# Tuning a minibinder against an LprI family lysozyme inhibitor

The landmark of this site is an isoleucine that sits on a helix just after a small, glycine-rich loop. It belongs to the target, a lysozyme inhibitor LprI family protein from Pseudomonadota, and the binder facing it has 67 residues. Nothing here is measured experimentally: all structures and binding effects are computational predictions.

Target sequence: MYIPCQRISWMLGTAMSMALPSAQAATACEDKAQNQAQLTACAAADLKQANARLNQLYREMQTRLSGDQRTVKLLVDAQKKWLGFRDAECALQTVRTTGGSIQSMNVASCLAALTQSRAKDFENLLGCSLAAGEQERASCAIPREASR

Starting binder: GLNLNANEERIYFKFLKVSLPPEVRKALIEGDPEYREYAVKLIMKDIAIKSEEDARELLEMFIESLR

Modelled complex:
């Protein structure tokens, strides 16, 4: 087991580098839903939107790294592992509702929340160069403009 | 006992709110035992909570959220 820098303060044993899942606020779609099928459709739409946002950020990062194949390979590998983690984590988090009619909504909601959290991580990586001076920009993993 | 994270609680309460019409929710708040048994069975079936004690705990949490 690796010990990433900022694992959580959780019961554990408490030292994994995983961010804690954020509580997800109710959406306008959920607030208007009048039955289970509509709630499930809301969760699916949230996941679709979260995936689209994450993919947009991922493409921007690849564009900024176009001249830096070593860092692109690190990004690609991290994202592949993160997708595997997301799917496994949501299978775990929703295991006790297996067999209930709520299952597809519960899984989609979990996947959306983790995807939104990953999108925030990518936003932070992309924003590093905006806050830094010239020398500090050189230390950011993702430069502000495409690498030469 | 029943330990729900914030996302589980939101999802389960939203499901219960659409599955239990307003007149049923009012009866639950008033302590109607027949409606309480119906809601417990719905929780065990549709949320797949296997423990009747846990299903009753979730129901009490939901009723409290309506107050």
């Amino acid at each position: 087991m690796y010990i990433p820098c900022q694992r959580i303060s959780w019961m554990l044993g408490t030292a994994m580098s995983m961010a804690l899942p954020s509580a997800q606020a109710a959406t306008a779609c959920e607030d208007k839903a009048q039955n289970q099928a509509q709630l499930t459709a809301c969760a699916a739409a949230d996941l679709k939107q979260a995936n689209a946002r994450l993919n947009q950020l991922y493409r921007e990062m690849q564009t900024r790294l176009s001249g830096d194949q070593r860092t692109v390979k690190l990004l690609v590998d991290a994202q592949k592992k993160w997708l595997g983690f997301r799917d496994a984590e949501c299978a775990l988090q929703t295991v006790r509702t297996t067999g209930g009619s709520i299952q597809s909504m519960n899984v989609a909601s979990c996947l959306a929340a983790l995807t939104q959290s990953r999108a925030k991580d990518f936003e932070n990586l992309l924003g590093c160069s905006l806050a830094a001076g010239e020398q500090e920009r050189a230390s950011c993993a993702i430069p502000r403009e495409a690498s030469r | 006992g029943l330990n729900l994270n914030a996302n589980e609680e939101r999802i389960y309460f939203k499901f219960l709110k659409v599955s239990l019409p307003p007149e049923v929710r009012k009866a639950l708040i008033e302590g109607d035992p027949e409606y309480r048994e119906y809601a417990v069975k719905l929780i065990m079936k549709d949320i797949a909570i296997k423990s009747e004690e846990d299903a009753r705990e979730l129901l009490e949490m939901f009723i409290e959220s309506l107050r």

That isoleucine is target I102. The binder's first helix lies against it, while binder position 46 meets the end of the loop. Each trial modifies the running best, initially the starting design, and replacements always refer to the binder.

## Trial 1: D46E and I49F

The replacements are D to E at position 46 and I to F at position 49. D46, in helix 3, pairs its backbone with target S101 and I102 and also hydrogen-bonds to S101. Loop residue I49 has no lasting contact.

Predicted affinity is similar to the running best, so the starting design stays. E46 repeats the same bonds and F49 only grazes target R96, apparently adding little.

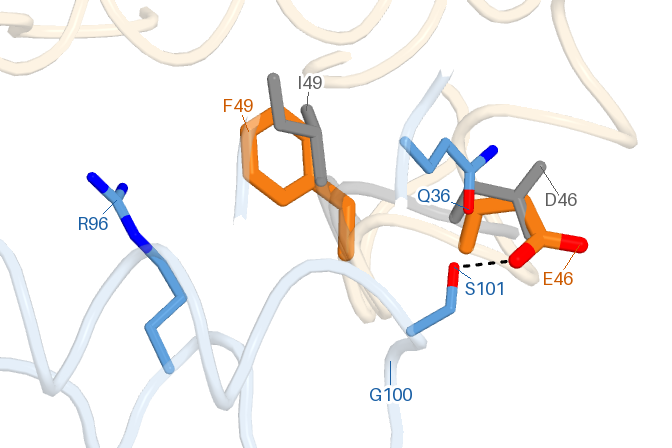
D46E and I49F near target R96 and S101, with old side chains gray, new ones orange and target residues blue. Dashes in these pictures mark polar contacts in a single prediction; the text follows the consensus of the predictions, so the two can differ.

## Trial 2: D46Q

Next is D to Q at position 46, the aspartate bonded to target S101 and I102.

The model suggests that this enhances recognition, and it becomes the running best. Q46 keeps those bonds and adds one to target Q36, as does binder S19. Glutamate has similar reach but makes no such bond, so the neutral amide probably matters more than length.

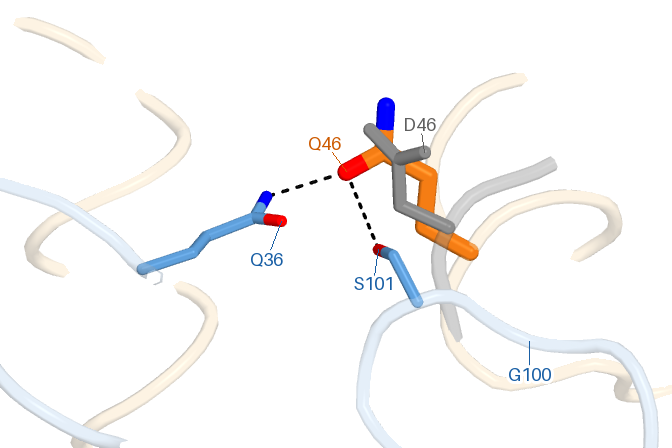
D46Q with target Q36, G100 and S101.

## Trial 3: F15L

This is F to L at position 15, where the helix 1 ring rests against target Q36, S101 and I102.

The predicted grip loosens, and the variant is dropped. L15 touches target Q36, L39 and I102, but binder V18, S19 and Q46 all lose Q36. The ring may be supporting that network.

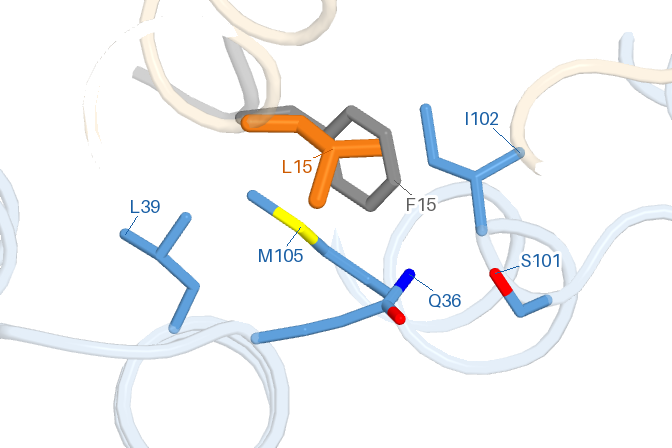
F15L among target Q36, L39, S101 and I102.

## Trial 4: L4Y

Here we have L to Y at position 4, a loop residue with no persistent target contact.

Against the running best, the variant ranks far lower for predicted binding and is set aside. Y4 makes no lasting contact either, so the contacts leave this unexplained.

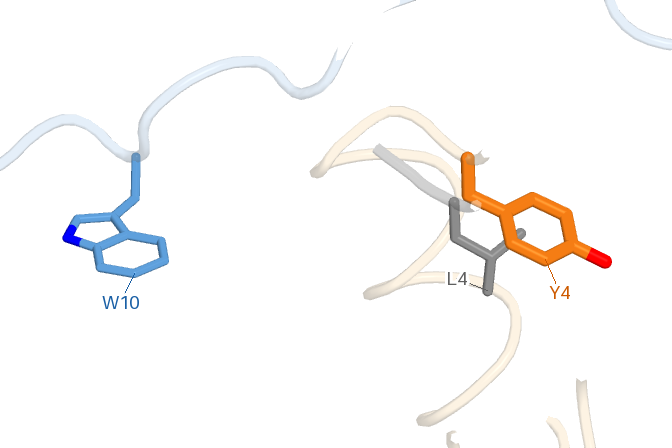
L4Y with target W10.

## Trial 5: L4Y, N7R and F15L

This combines L to Y at position 4, N to R at position 7 and F to L at position 15. Only F15 has steady contacts, with target Q36, S101 and I102.

Computed affinity climbs, and all three replacements enter the running best. R7, on helix 1, hydrogen-bonds to target Q93, N106 (backbone included) and S109, and lies against S109 and C110. L15 behaves as before, again costing the Q36 network. Since the other replacements each lose separately, arginine is the likely driver, its branched tip suiting this polar cluster. It is never added alone, though.

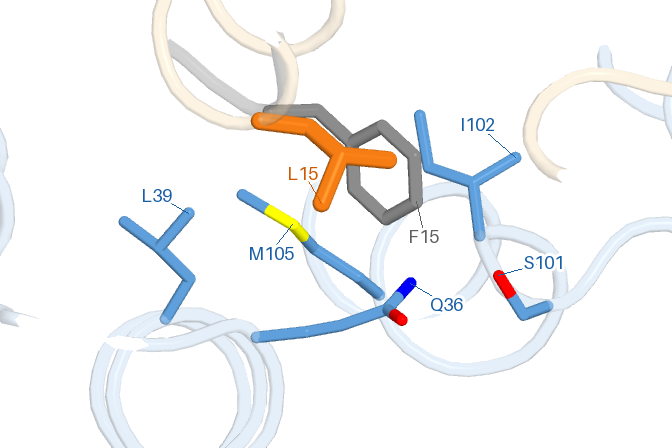
F15L with target Q36, L39, I102 and M105.

## Trial 6: I11D

The replacement is I to D at position 11, which nestles against target I102, M105, N106 and S109.

Expected affinity is severely compromised, so I11 stays. D11 touches M105 and bonds to S109, while binder R7 loses its S109 bond. Putting a carboxylate on a partly hydrophobic patch, close to negative target E30, is probably costly.

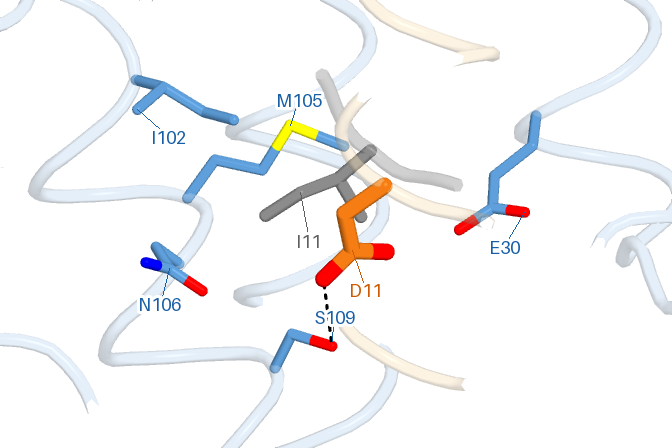
I11D with target E30, I102, M105 and S109.

## Trial 7: N5K and R10D

These are N to K at position 5 and R to D at position 10. N5 brushes target Q93, and R10 forms a salt bridge with target E30.

Predicted affinity is much lower, and neither is kept. The binder shifts, K5 meets target S9, and D10 finds no partner. Binder K14 switches from target D31 to E30. Reversing a charge opposite an acidic patch is the plausible culprit, although K5 may contribute.

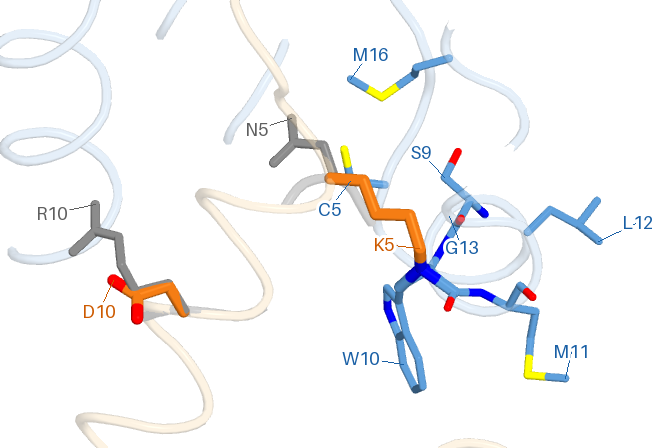
N5K and R10D near target S9 and W10, with the old binder laid onto the new pose.

## Trial 8: R7K, R10A and K14Q

This makes R to K at position 7, R to A at position 10 and K to Q at position 14. R7 holds the polar cluster, R10 pairs with target E30, and K14 pairs with target D31 while touching L39.

The model suggests badly hindered recognition, and the variant is discarded. It cannot be placed reliably. Removing the charges that face E30 and D31 while altering R7 probably strips away too much.

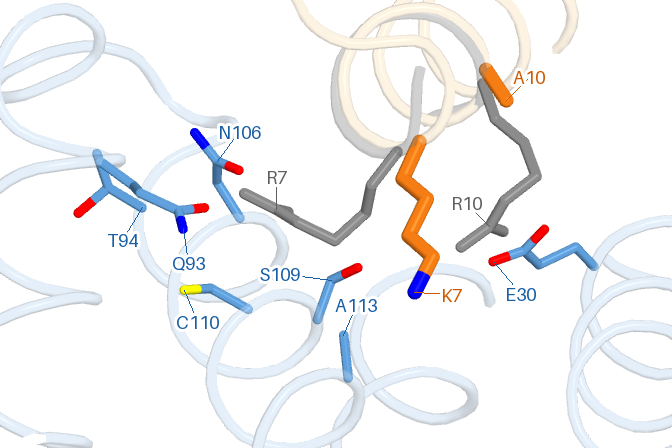
R7K and R10A on the earlier design's pose, with target E30, Q93, N106 and S109.

## Trial 9: R7F

Now it is R to F at position 7, the residue bonded to target Q93, N106 and S109.

The modelled grip loosens sharply, so R7 remains. The binder moves, F7 leans on target S109 and A113, and binder I11 loses N106. A phenyl ring has no hydrogen-bond donors, which likely explains the drop.

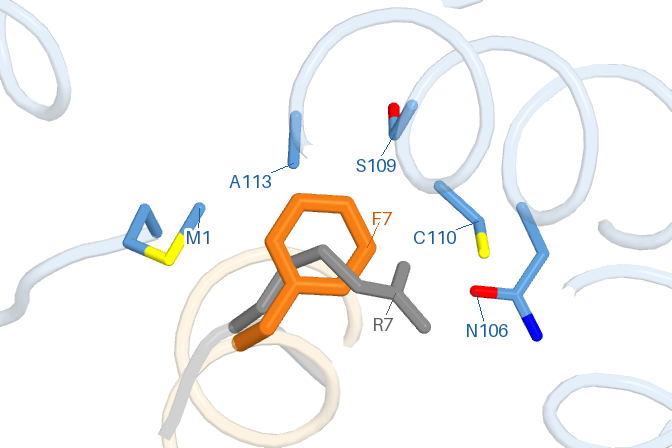
R7F with target N106, S109 and A113, the old binder laid onto the new pose.

## Trial 10: R7V and L15M

The pair is R to V at position 7 and L to M at position 15. R7 occupies the polar cluster, and L15 touches target Q36, L39 and I102.

Predicted binding ranks far below the running best, which stands. No trustworthy pose emerges. Valine cannot supply arginine's bonds, and methionine's effect cannot be separated out.

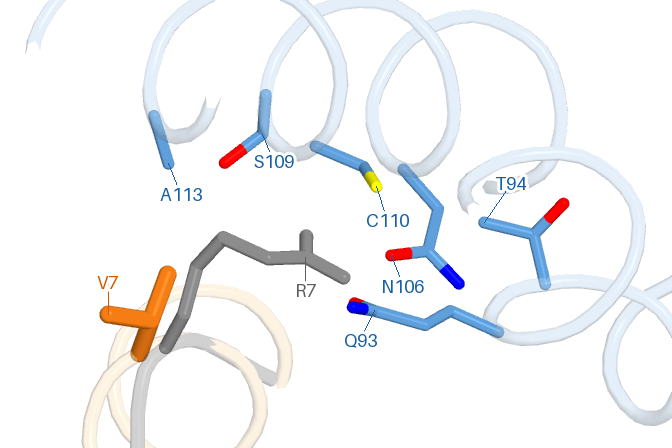
R7V on the earlier design's pose, with target Q93, N106 and S109.

## Trial 11: R7N and Y12F

Here come R to N at position 7 and Y to F at position 12. R7 bonds to target Q93, N106 and S109, while Y12 covers target T97 and I102.

Computed affinity slips, and neither is retained. F12 keeps tyrosine's contacts. N7 bonds to S109 and, through its backbone, to target S22, but seems too short to span the cluster.

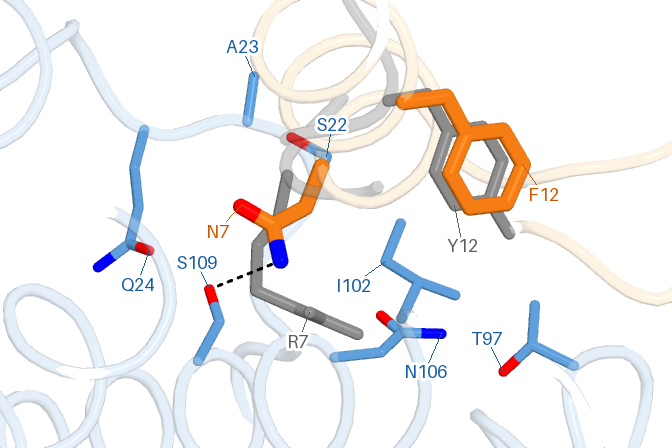
R7N and Y12F with target S22, T97, I102 and S109.

## Trial 12: V18T, I47V and A48K

The replacements are V to T at position 18, I to V at position 47 and A to K at position 48. V18 contacts target Q34, N35 and L39. I47 skims target R96, T97, G100 and I102, and A48 sits against T97.

Expected affinity is heavily compromised, and the running best holds. The placement is too uncertain to read contacts. Added polarity at 18, lost bulk at 47 or a lysine near positive R96 could each be responsible.

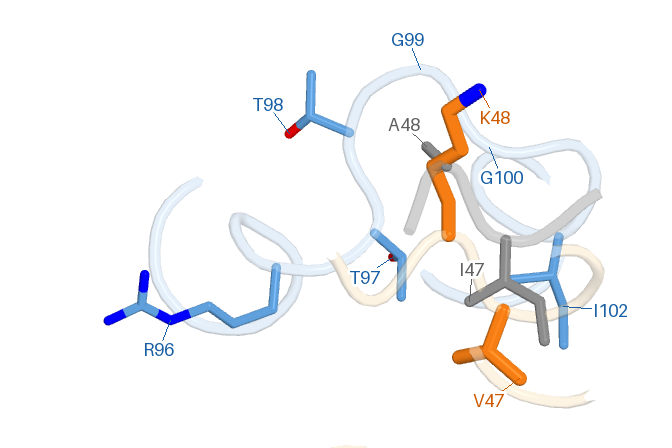
A48K and I47V with target R96, T97, G100 and I102.

## Trial 13: R7K

This is R to K at position 7 alone, at the cluster of target Q93, N106 and S109.

Predicted affinity is far lower, so it goes no further. K7 merely brushes target S109 and A113, and binder I11 loses I102, N106 and S109. Positive charge alone appears insufficient: arginine's flat, multi-donor tip probably also seats the neighboring helical turn.

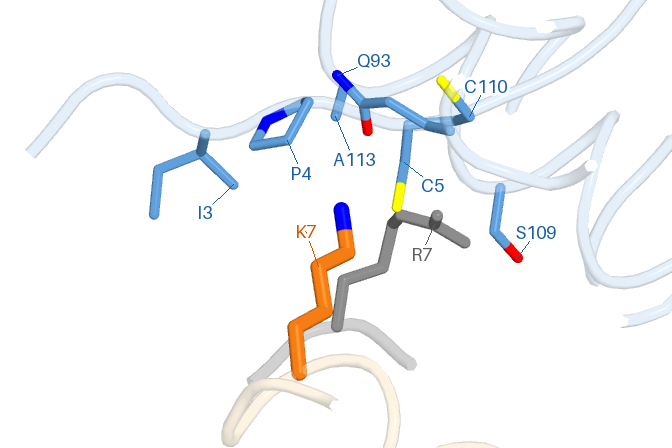
R7K with target Q93, S109, C110 and A113.

## Trial 14: R7N and I11V

Next are R to N at position 7 and I to V at position 11. R7 engages the polar cluster, and I11 touches target I102, M105, N106 and S109.

The model suggests greatly hindered recognition, and both are rejected. N7 bonds only to S109, and V11 reaches only I102 and M105. The drop exceeds that of trial 11, hinting that isoleucine's extra carbon helps, though Y12F muddies the comparison.

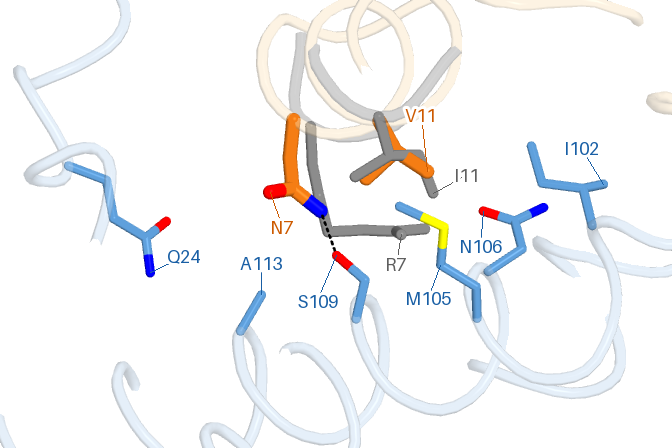
R7N and I11V with target I102, M105 and S109, the old binder laid onto the new pose.

## Trial 15: R7H and Q46D

This pairs R to H at position 7 with Q to D at position 46. R7 bonds across the cluster, while Q46 now holds target S101 and I102 through its backbone only.

The predicted grip is much looser, leaving the running best unchanged. D46 keeps the backbone pairing and regains the extra S101 bond, but H7 hardly reaches target S109 and C110. Losing arginine's bonds is probably the larger cost.

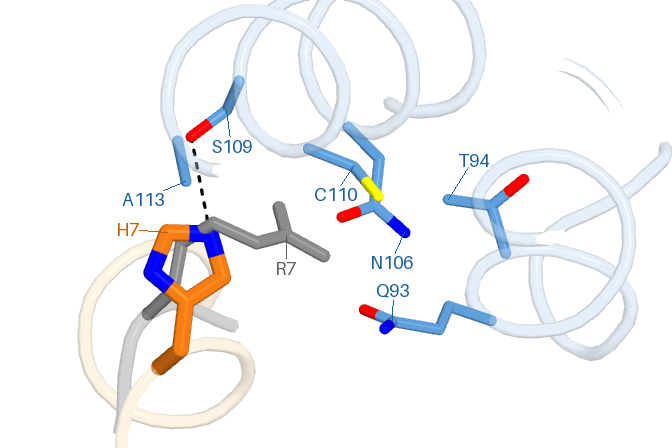
R7H with target Q93, N106, S109 and C110.

## Trial 16: E8Q and L15Y

We take E to Q at position 8 and L to Y at position 15. E8 lightly touches target Q93 and N106, and L15 contacts target Q36, L39 and I102.

The variant ranks far lower for computed binding and is dropped. Q8 bonds to the Q93 backbone, while Y15 bonds to Q36, S101 and the backbone of S101 and I102. Yet the binder shifts and its I11 loses N106. Tyrosine may win those bonds by displacing the helix.

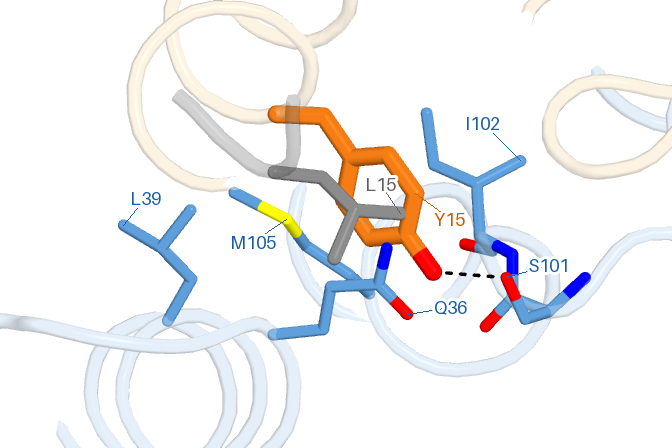
L15Y with target Q36, S101, I102 and M105.

## Trial 17: R7M, K14R and I47Y

These are R to M at position 7, K to R at position 14 and I to Y at position 47. R7 fills the polar cluster, K14 meets target D31 and L39, and I47 skims the region from target R96 to I102.

Modelled affinity falls steeply, and none is kept. There is no dependable pose to inspect. Methionine lacks arginine's donors, a plausible cause that leaves the other replacements unjudged.

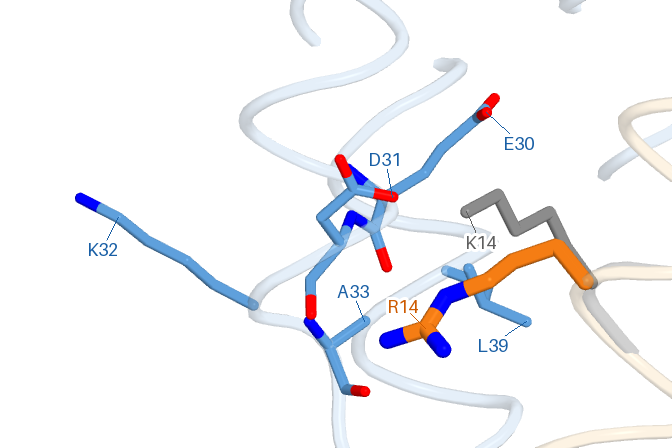
K14R on the earlier design's pose, with target E30, D31 and L39.

## Trial 18: E8Q and Y12I

The replacements are E to Q at position 8 and Y to I at position 12. E8 grazes target Q93 and N106, and Y12 lies over target T97 and I102.

Expected affinity is improved, making this the running best. Q8 hydrogen-bonds to N106, and I12 touches just I102. Binder N5 gains a bond to Q93, L15 reaches target M105, and I47 settles against I102. A smaller side chain at 12 may let the helix sit more snugly, but Q8 also appears in a losing variant, and neither replacement is isolated.

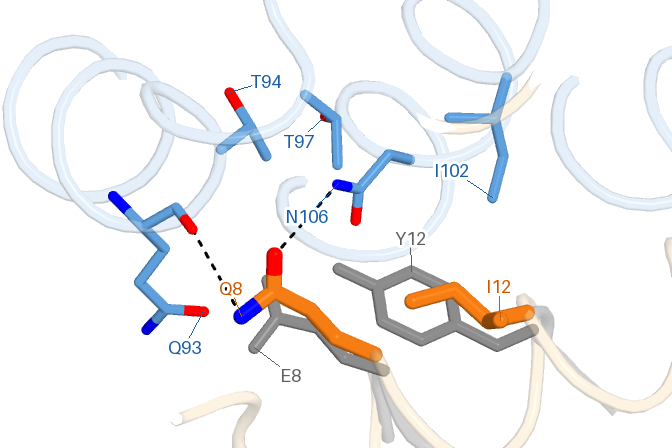
Y12I and E8Q with target Q93, T97, I102 and N106.

## The resulting design

The overall best comes from trial 18 and carries L4Y, N7R, E8Q, Y12I, F15L and D46Q. Its predicted binding is far better than the start's, with a confidently modelled interface.

Final binder: GLNYNARQERIIFKLLKVSLPPEVRKALIEGDPEYREYAVKLIMKQIAIKSEEDARELLEMFIESLR

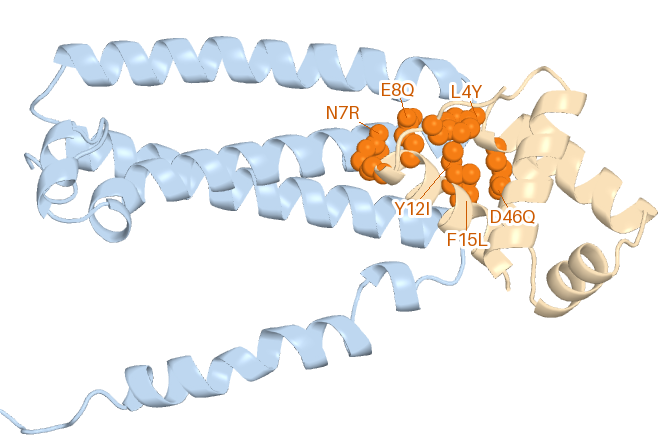
The whole complex, with the target pale blue, the binder pale orange and side chains differing from the start as orange spheres.

## What this target wants

The predictions most clearly favor arginine at binder position 7, bonding to target Q93, N106 and S109. Once it is present, every variant replacing it fares worse, even with lysine. Amides at binder positions 5 and 8 complement this polar cluster.

Around target I102, M105 and L39, the favored design uses aliphatic side chains: binder I11, I12, L15, V18 and I47. Leucine at 15 is context-dependent, since it loses to phenylalanine when tried alone. Binder R10 and K14 supply positive charge opposite target E30 and D31, while position 46 pairs its backbone with target S101 and I102, preferably as glutamine.

The predictions argue against an acid at binder position 11 and, less certainly, against an acid at 10 or tyrosine at 15, where extra hydrogen bonds come with a shifted binder.